How does a small protein recognise a surface where nonpolar side chains lie among charged groups and exposed backbone? Covering nonpolar atoms is generally favourable, but each polar group taken out of water needs a new partner. This is the problem posed by our target, an FeS cluster biogenesis domain-containing protein from Thermoactinomycetaceae. The binder is a 121-residue nanobody. Every structure and every effect on binding here is computed, not measured.

Target sequence: MQVLISKEAEQAIQRKIPQESPAVLRLSATDDGCGCGATVLYEFNWDYPRPEDVQIPFYGFTLVYDPDSEVYFDPRVKIDYDPSRDSFTVHSDGQIYLMNIRL

Starting nanobody: DVQLQESGGGSVQAGGSLTLSCTASGLDYRYTIMGWYRQAPGKERELIATINGIGVAAYKDSVQGRFIITRDNTGDNTKSTVTLQMNRLKPEDTAVYYCNTFNYQTGDDTWGQGTRVTVSS

Folding the sequences together gives this model.
Amino acid sequence: MQVLISKEAEQAIQRKIPQESPAVLRLSATDDGCGCGATVLYEFNWDYPRPEDVQIPFYGFTLVYDPDSEVYFDPRVKIDYDPSRDSFTVHSDGQIYLMNIRL
Amino acid sequence: DVQLQESGGGSVQAGGSLTLSCTASGLDYRYTIMGWYRQAPGKERELIATINGIGVAAYKDSVQGRFIITRDNTGDNTKSTVTLQMNRLKPEDTAVYYCNTFNYQTGDDTWGQGTRVTVSS
């Protein structure tokens, strides 16, 4: 999985890094059931690192995801920021995973 | 365009060490993450080590403490050499290793041709 971050989103994330380090920026997806077609729950938030995390060191912060989450995302994931709403959108070319998420 | 040149690799006995090198040119170092992936026979390609433009590294748990990735930027920061020092090699480290560059703002990525590493028990 490749993660693209817009210039505006990168700068916004850098301003929002929690003061109580260490913290990583987690992108996750979980199946809300037994895997029988239940809703996928997406999350984008600060978290602590976990074993087996895939870690991507961006400029000034580290993004992580667990391997099990990766199957719920398209190969290229984009993170954009709307300064008027102070919020993020996490999406691909084909779908939106999260909209209007504040960190 | 980013151009990659890989070097290193080969065969070694378990417990041995090898060093892989990857030189990339024509990059924007600030937004370019470099790293190594590996692919064992019959398995998917997996990310094992990454390093950003200012030298911050991250590792997959299975190589943490054994592999060391470093990055040296030269040529007014348009050329980067990334080195993967692989220590205490195990037979499970046998794979083809691919250097990668990824610009996380443009989405541009470039892959090396692959470097074979064989670890004998």

Residues are numbered sequentially along each chain, not by an antibody scheme. In the starting model, the binder's first two recognition loops, CDR1 and CDR2, face the target stretch from Gln55 to Tyr59. CDR3 meets the target's N-terminal strand, the helix carrying Lys7 and Glu10, and Arg76. Each candidate makes one substitution in the baseline, the best design so far, and is compared with it.

## Candidate 1: position 33

Is isoleucine 33 to threonine affinity-enhancing, affinity-reducing or affinity-neutral?

Prediction: Strongly affinity-reducing.

Ile33 in CDR1 rests against target Phe58, whereas threonine only grazes target Pro57. Binder Asn52 also loses its packing on that proline, although binder Arg30 gains a backbone hydrogen bond to target Tyr59. The position may prefer a larger, nonpolar side chain. The baseline stands.

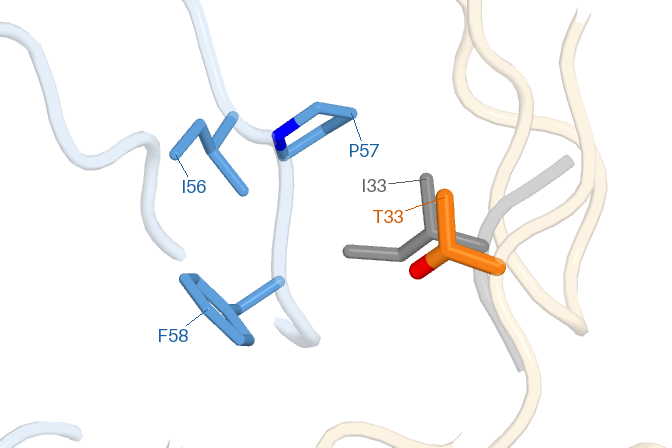
Isoleucine 33 (gray) to threonine (orange), with target Ile56, Pro57 and Phe58 in blue. The close-ups each come from a single predicted structure, whose polar contacts are dashed; the discussion ignores those that don't recur across predictions.

## Candidate 2: position 104

Does tyrosine 104 to phenylalanine improve or worsen binding?

Prediction: It worsens it greatly.

Tyr104 in CDR3 pairs backbone to backbone with target Ile5, lies against target Glu10 and Phe58, and hydrogen-bonds to Glu10. Phenylalanine lacks only the hydroxyl, yet this variant cannot be placed reliably on the target. That suggests the polar tip of the ring matters, and tyrosine stays.

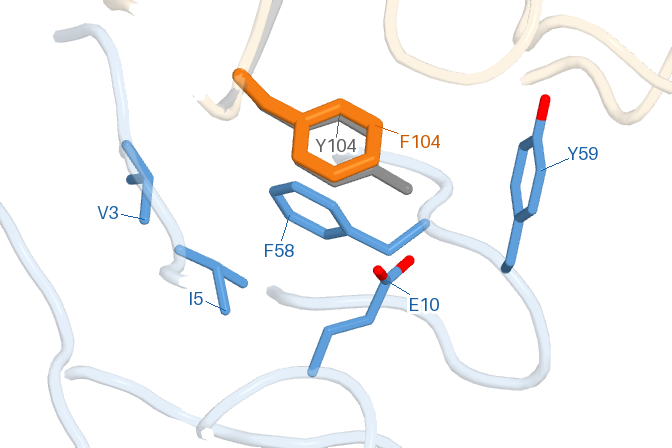
Tyrosine 104 to phenylalanine, with target Ile5, Glu10 and Phe58.

## Candidate 3: position 54

Would isoleucine 54 to threonine hurt the binder's grip?

Prediction: No, binding should hold about steady.

Both side chains at this CDR2 position lean on target Tyr59, so the contact appears to tolerate a smaller, more polar partner. With no clear gain, the baseline keeps isoleucine.

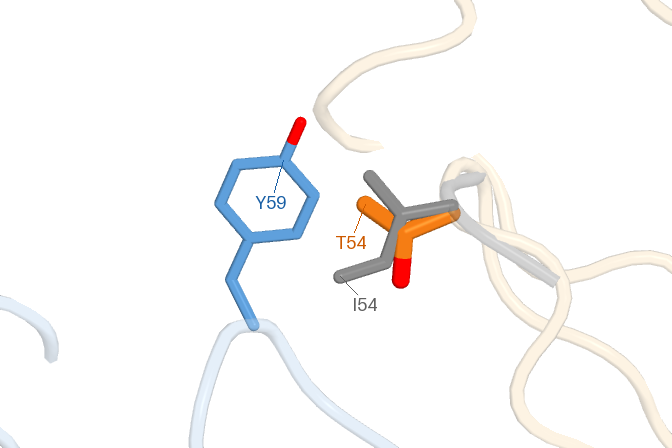
Isoleucine 54 to threonine, beside target Tyr59.

## Candidate 4: position 107

Is binding enhanced by glycine 107 to tyrosine?

Prediction: No, it is sharply diminished.

The backbone of Gly107 in CDR3 hydrogen-bonds to target Arg76. With tyrosine, no dependable bound arrangement emerges. The ring may lack room, or the loop may need a backbone shape that glycine adopts more easily. Glycine is retained.

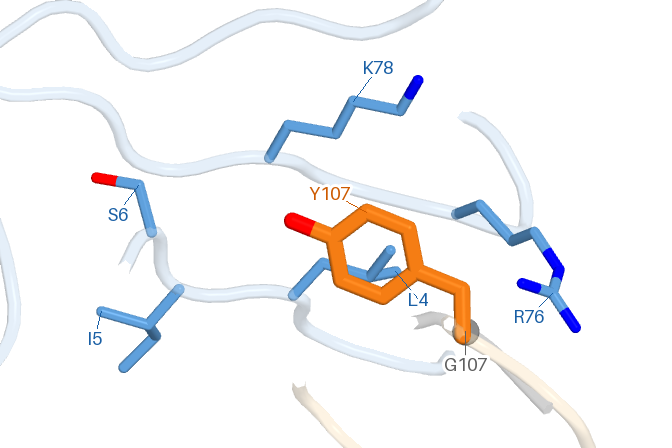
Glycine 107 to tyrosine, overlaid on the baseline pose, with target Leu4, Arg76 and Lys78.

## Candidate 5: position 106

What does threonine 106 to proline do to binding?

Prediction: It impairs binding severely.

Thr106 in CDR3 only brushes target Leu4, yet the proline variant has no convincing docked position. Proline restricts the backbone and removes its amide hydrogen, so it may distort a loop whose neighbouring residues engage the target. The substitution is dropped.

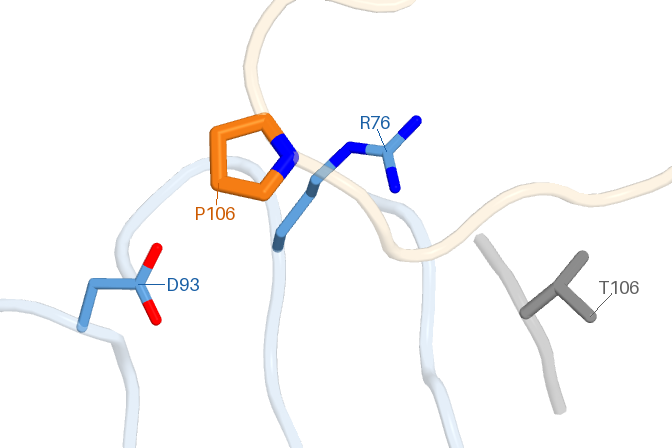
Threonine 106 to proline, overlaid on the baseline pose, with target Arg76 and Asp93.

## Candidate 6: position 52

How would you categorise the effect of asparagine 52 to serine on affinity?

Prediction: Affinity-reducing.

Asn52 in CDR2 sits against target Pro57 and hydrogen-bonds to the backbone of target Pro57 and Phe58. Serine keeps the packing but loses those bonds, probably because it is too short. A new bond from binder Tyr104 to the backbone of target Tyr59 apparently does not compensate. Asparagine stays.

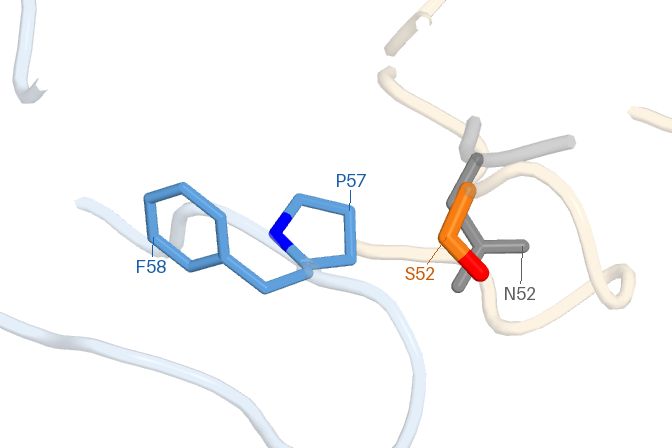
Asparagine 52 to serine, with target Pro57 and Phe58.

## Candidate 7: position 50

Can you tell whether threonine 50 to valine improves or worsens binding?

Prediction: It improves it.

Thr50 in CDR2 contacts target Pro57. Valine, similar in shape but with a methyl in place of the hydroxyl, keeps that contact, and binder Val56 now meets the proline too. A more nonpolar surface plausibly suits the proline's hydrocarbon ring. Val50 enters the baseline.

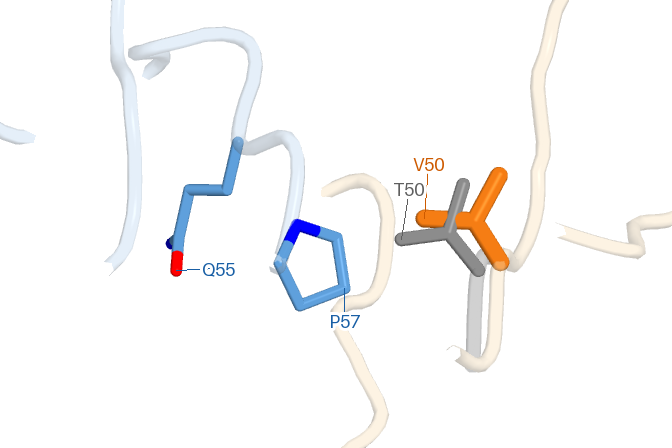
Threonine 50 to valine, with target Gln55 and Pro57.

## Candidate 8: position 105

Would glutamine 105 to arginine loosen the binder's hold?

Prediction: No, it would improve it.

In the current baseline, Gln105 in CDR3 simply lies against target Lys7. Arginine covers target Ser6 as well, hydrogen-bonds to the backbone of target Ile5 and forms a salt bridge with target Glu10. Its reach and positive charge seem well matched to this spot. Elsewhere, the backbone of binder Arg30 gains a bond to target Tyr59. Arg105 is carried forward with Val50.

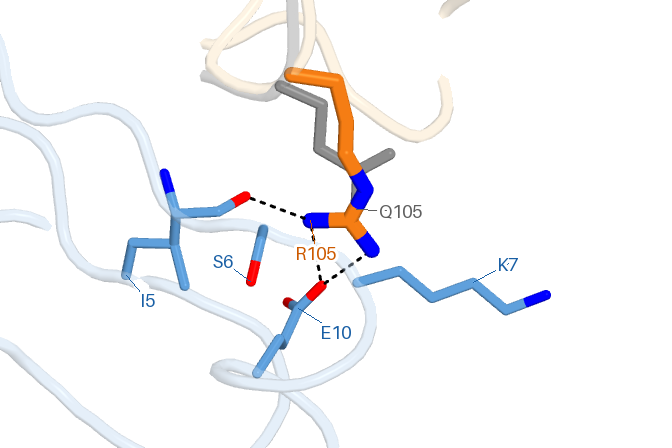
Glutamine 105 to arginine, with target Ile5, Ser6, Lys7 and Glu10.

## Candidate 9: position 104

Does tyrosine 104 to lysine enhance binding?

Prediction: No, it greatly diminishes it.

Lysine could in principle pair with target Glu10, but the variant yields no trustworthy complex. A flexible, charged chain is probably a poor replacement for a ring that meets target Phe58 while presenting a hydroxyl to Glu10. The baseline keeps Tyr104.

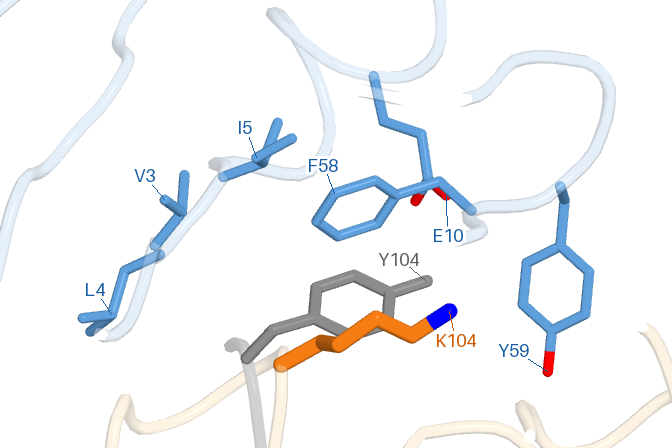
Tyrosine 104 to lysine, overlaid on the baseline pose, with target Ile5, Glu10 and Phe58.

## Candidate 10: position 107

How does glycine 107 to glutamate affect binding?

Prediction: It impairs binding badly.

Gly107 bonds to target Arg76 through its backbone, and an acidic side chain might seem a natural partner for that arginine. However, the variant finds no reliable placement. As with tyrosine, space or loop shape may be the obstacle, and the baseline is unchanged.

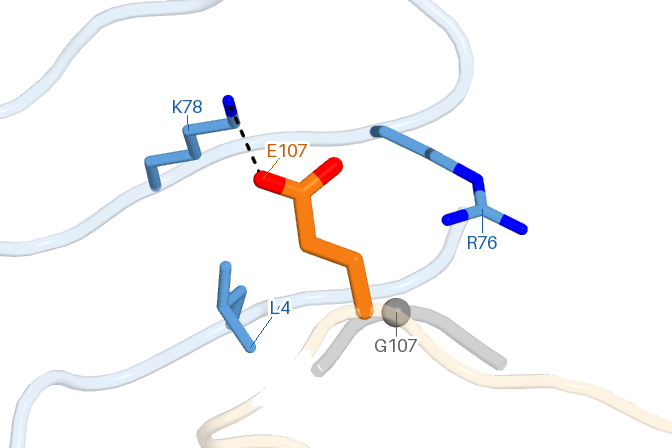
Glycine 107 to glutamate, with target Leu4, Arg76 and Lys78.

## Candidate 11: position 102

Would you class phenylalanine 102 to threonine as affinity-enhancing, affinity-reducing or affinity-neutral?

Prediction: Affinity-reducing, by a wide margin.

Phe102 in CDR3 spreads across target Gln2, Val3 and Leu4. Threonine reaches only Gln2. Uncovering the nonpolar part of this strand likely explains the decline, despite new packing between binder Asn52 and target Tyr59. Phenylalanine remains.

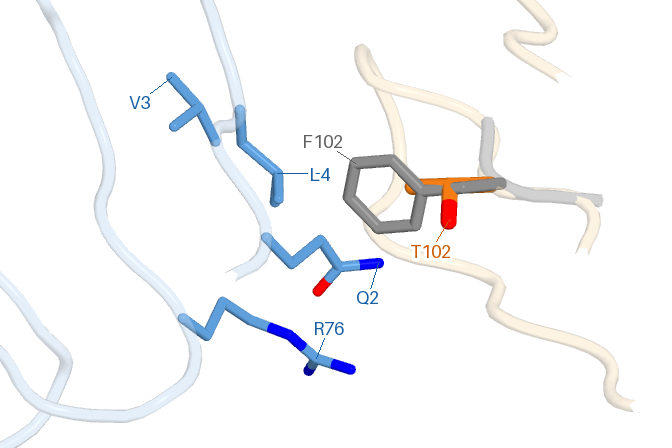
Phenylalanine 102 to threonine, with target Gln2, Val3, Leu4 and Arg76.

## Candidate 12: position 33

Does isoleucine 33 to leucine improve or worsen binding to the target?

Prediction: It improves it.

Ile33 packs against target Phe58, while leucine makes only glancing contact with target Ile56, Pro57 and Phe58. These contacts do not explain the gain. Unlike threonine, leucine preserves size and nonpolar character, and its different branching may fit more comfortably. Leu33 joins Val50 and Arg105 in the baseline.

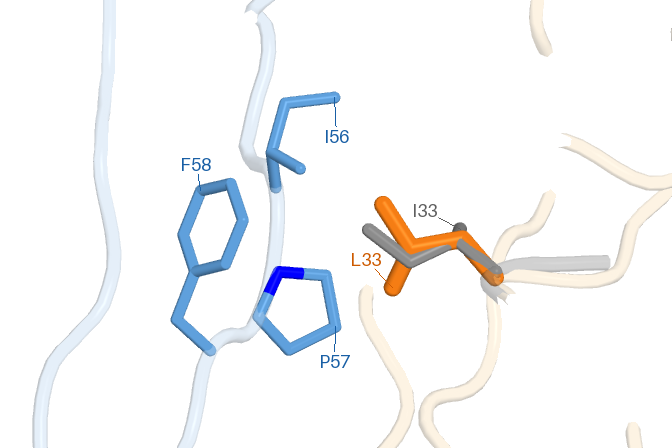
Isoleucine 33 to leucine, with target Ile56, Pro57 and Phe58.

## Candidate 13: position 53

Would glycine 53 to leucine hurt the grip on the target?

Prediction: Yes, it would weaken binding greatly.

Gly53 in CDR2 scarcely meets target Tyr59. Leucine packs against that ring, but the backbone bond from binder Arg30 to the same tyrosine disappears. The added bulk may disturb the surrounding loops at a cost greater than the new contact repays. Glycine stays.

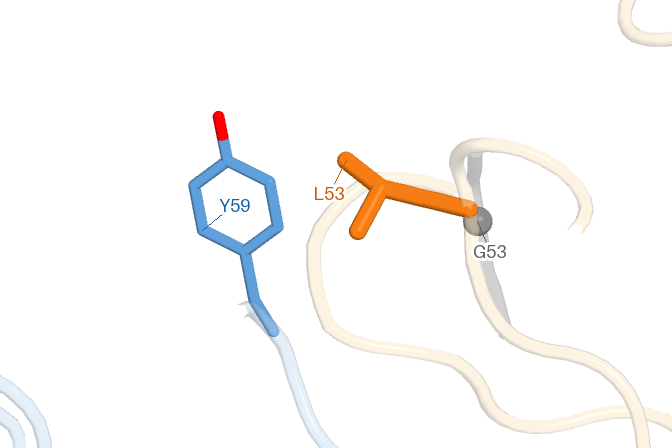
Glycine 53 to leucine, beside target Tyr59.

## Candidate 14: position 52

Is binding enhanced by asparagine 52 to threonine?

Prediction: No, it is much diminished.

Asn52 now lies against target Pro57 and Tyr59 and hydrogen-bonds to the backbone of target Phe58. With threonine, the binder's position on the target becomes uncertain. Like serine, threonine probably lacks the amide's reach, and its branching may add crowding. Asparagine is kept.

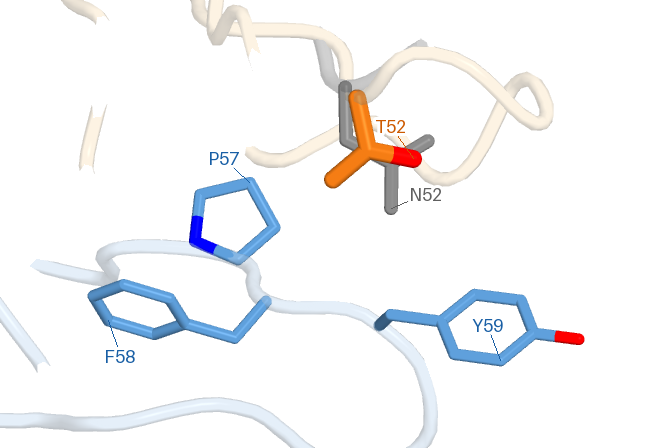
Asparagine 52 to threonine, with target Pro57, Phe58 and Tyr59.

## Candidate 15: position 104

What does tyrosine 104 to glutamine do to binding?

Prediction: It impairs binding heavily.

Glutamine preserves the backbone pairing with target Ile5 and the contact with target Phe58, but it leaves target Glu10 and bonds to the backbone of target Pro57. Binder Leu33 gains packing on that proline as binder Ala58 loses it, and binder Asp109 loses its bond to target Gln2. Taken together, the replacements at 104 suggest that both ring and hydroxyl are needed. Tyrosine remains.

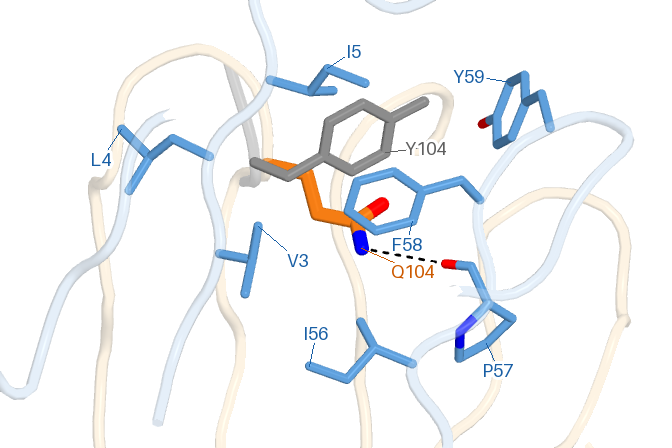
Tyrosine 104 to glutamine, with target Ile5, Pro57 and Phe58.

## Candidate 16: position 107

Is glycine 107 to alanine affinity-enhancing, affinity-reducing or affinity-neutral?

Prediction: Strongly affinity-reducing.

Alanine keeps the backbone bond to target Arg76 and adds contact with target Leu4, but the binder shifts. Its framework residue Asp61 loses its hydrogen bond and packing with target Glu52, and its Phe102 comes off target Val3. Even a methyl group here seems enough to disturb distant contacts. The baseline keeps glycine.

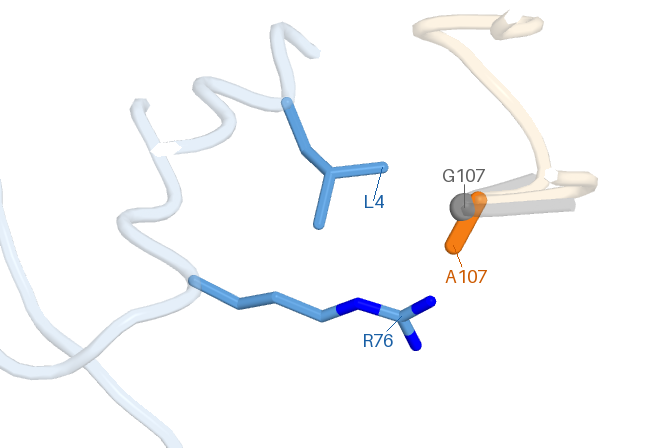
Glycine 107 to alanine, with target Leu4 and Arg76.

## The resulting design

The best design combines isoleucine 33 to leucine, threonine 50 to valine and glutamine 105 to arginine. It is predicted to bind far better than the starting nanobody, and its interface is modelled with confidence.

Final sequence: DVQLQESGGGSVQAGGSLTLSCTASGLDYRYTLMGWYRQAPGKERELIAVINGIGVAAYKDSVQGRFIITRDNTGDNTKSTVTLQMNRLKPEDTAVYYCNTFNYRTGDDTWGQGTRVTVSS

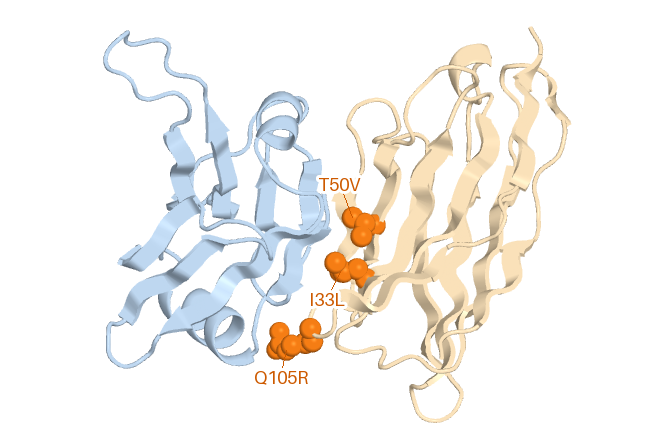
The final complex, with the target in pale blue, the binder in pale orange and the substituted side chains as orange spheres.

## What this target wants

In CDR3, the predictions favour a broad aromatic side chain at 102 across target Gln2, Val3 and Leu4, tyrosine at 104 between target Glu10 and Phe58, and a long, positive arginine at 105 that reaches both Glu10 and the target backbone. Binder Asp109 forms a salt bridge with target Arg76, although no candidate tests it.

Around target Pro57 to Tyr59, they favour nonpolar valine at binder position 50, leucine at 33, and asparagine at 52 to bond with the target backbone. Position 54 accepts either isoleucine or threonine.

They argue against adding a side chain at binder Gly107, bulk at 53, proline at 106, short hydroxyl side chains at 52, threonine at 33 or 102, and removing either the ring or the hydroxyl of Tyr104. An added contact is expected to help only if the rest of the interface can accommodate it.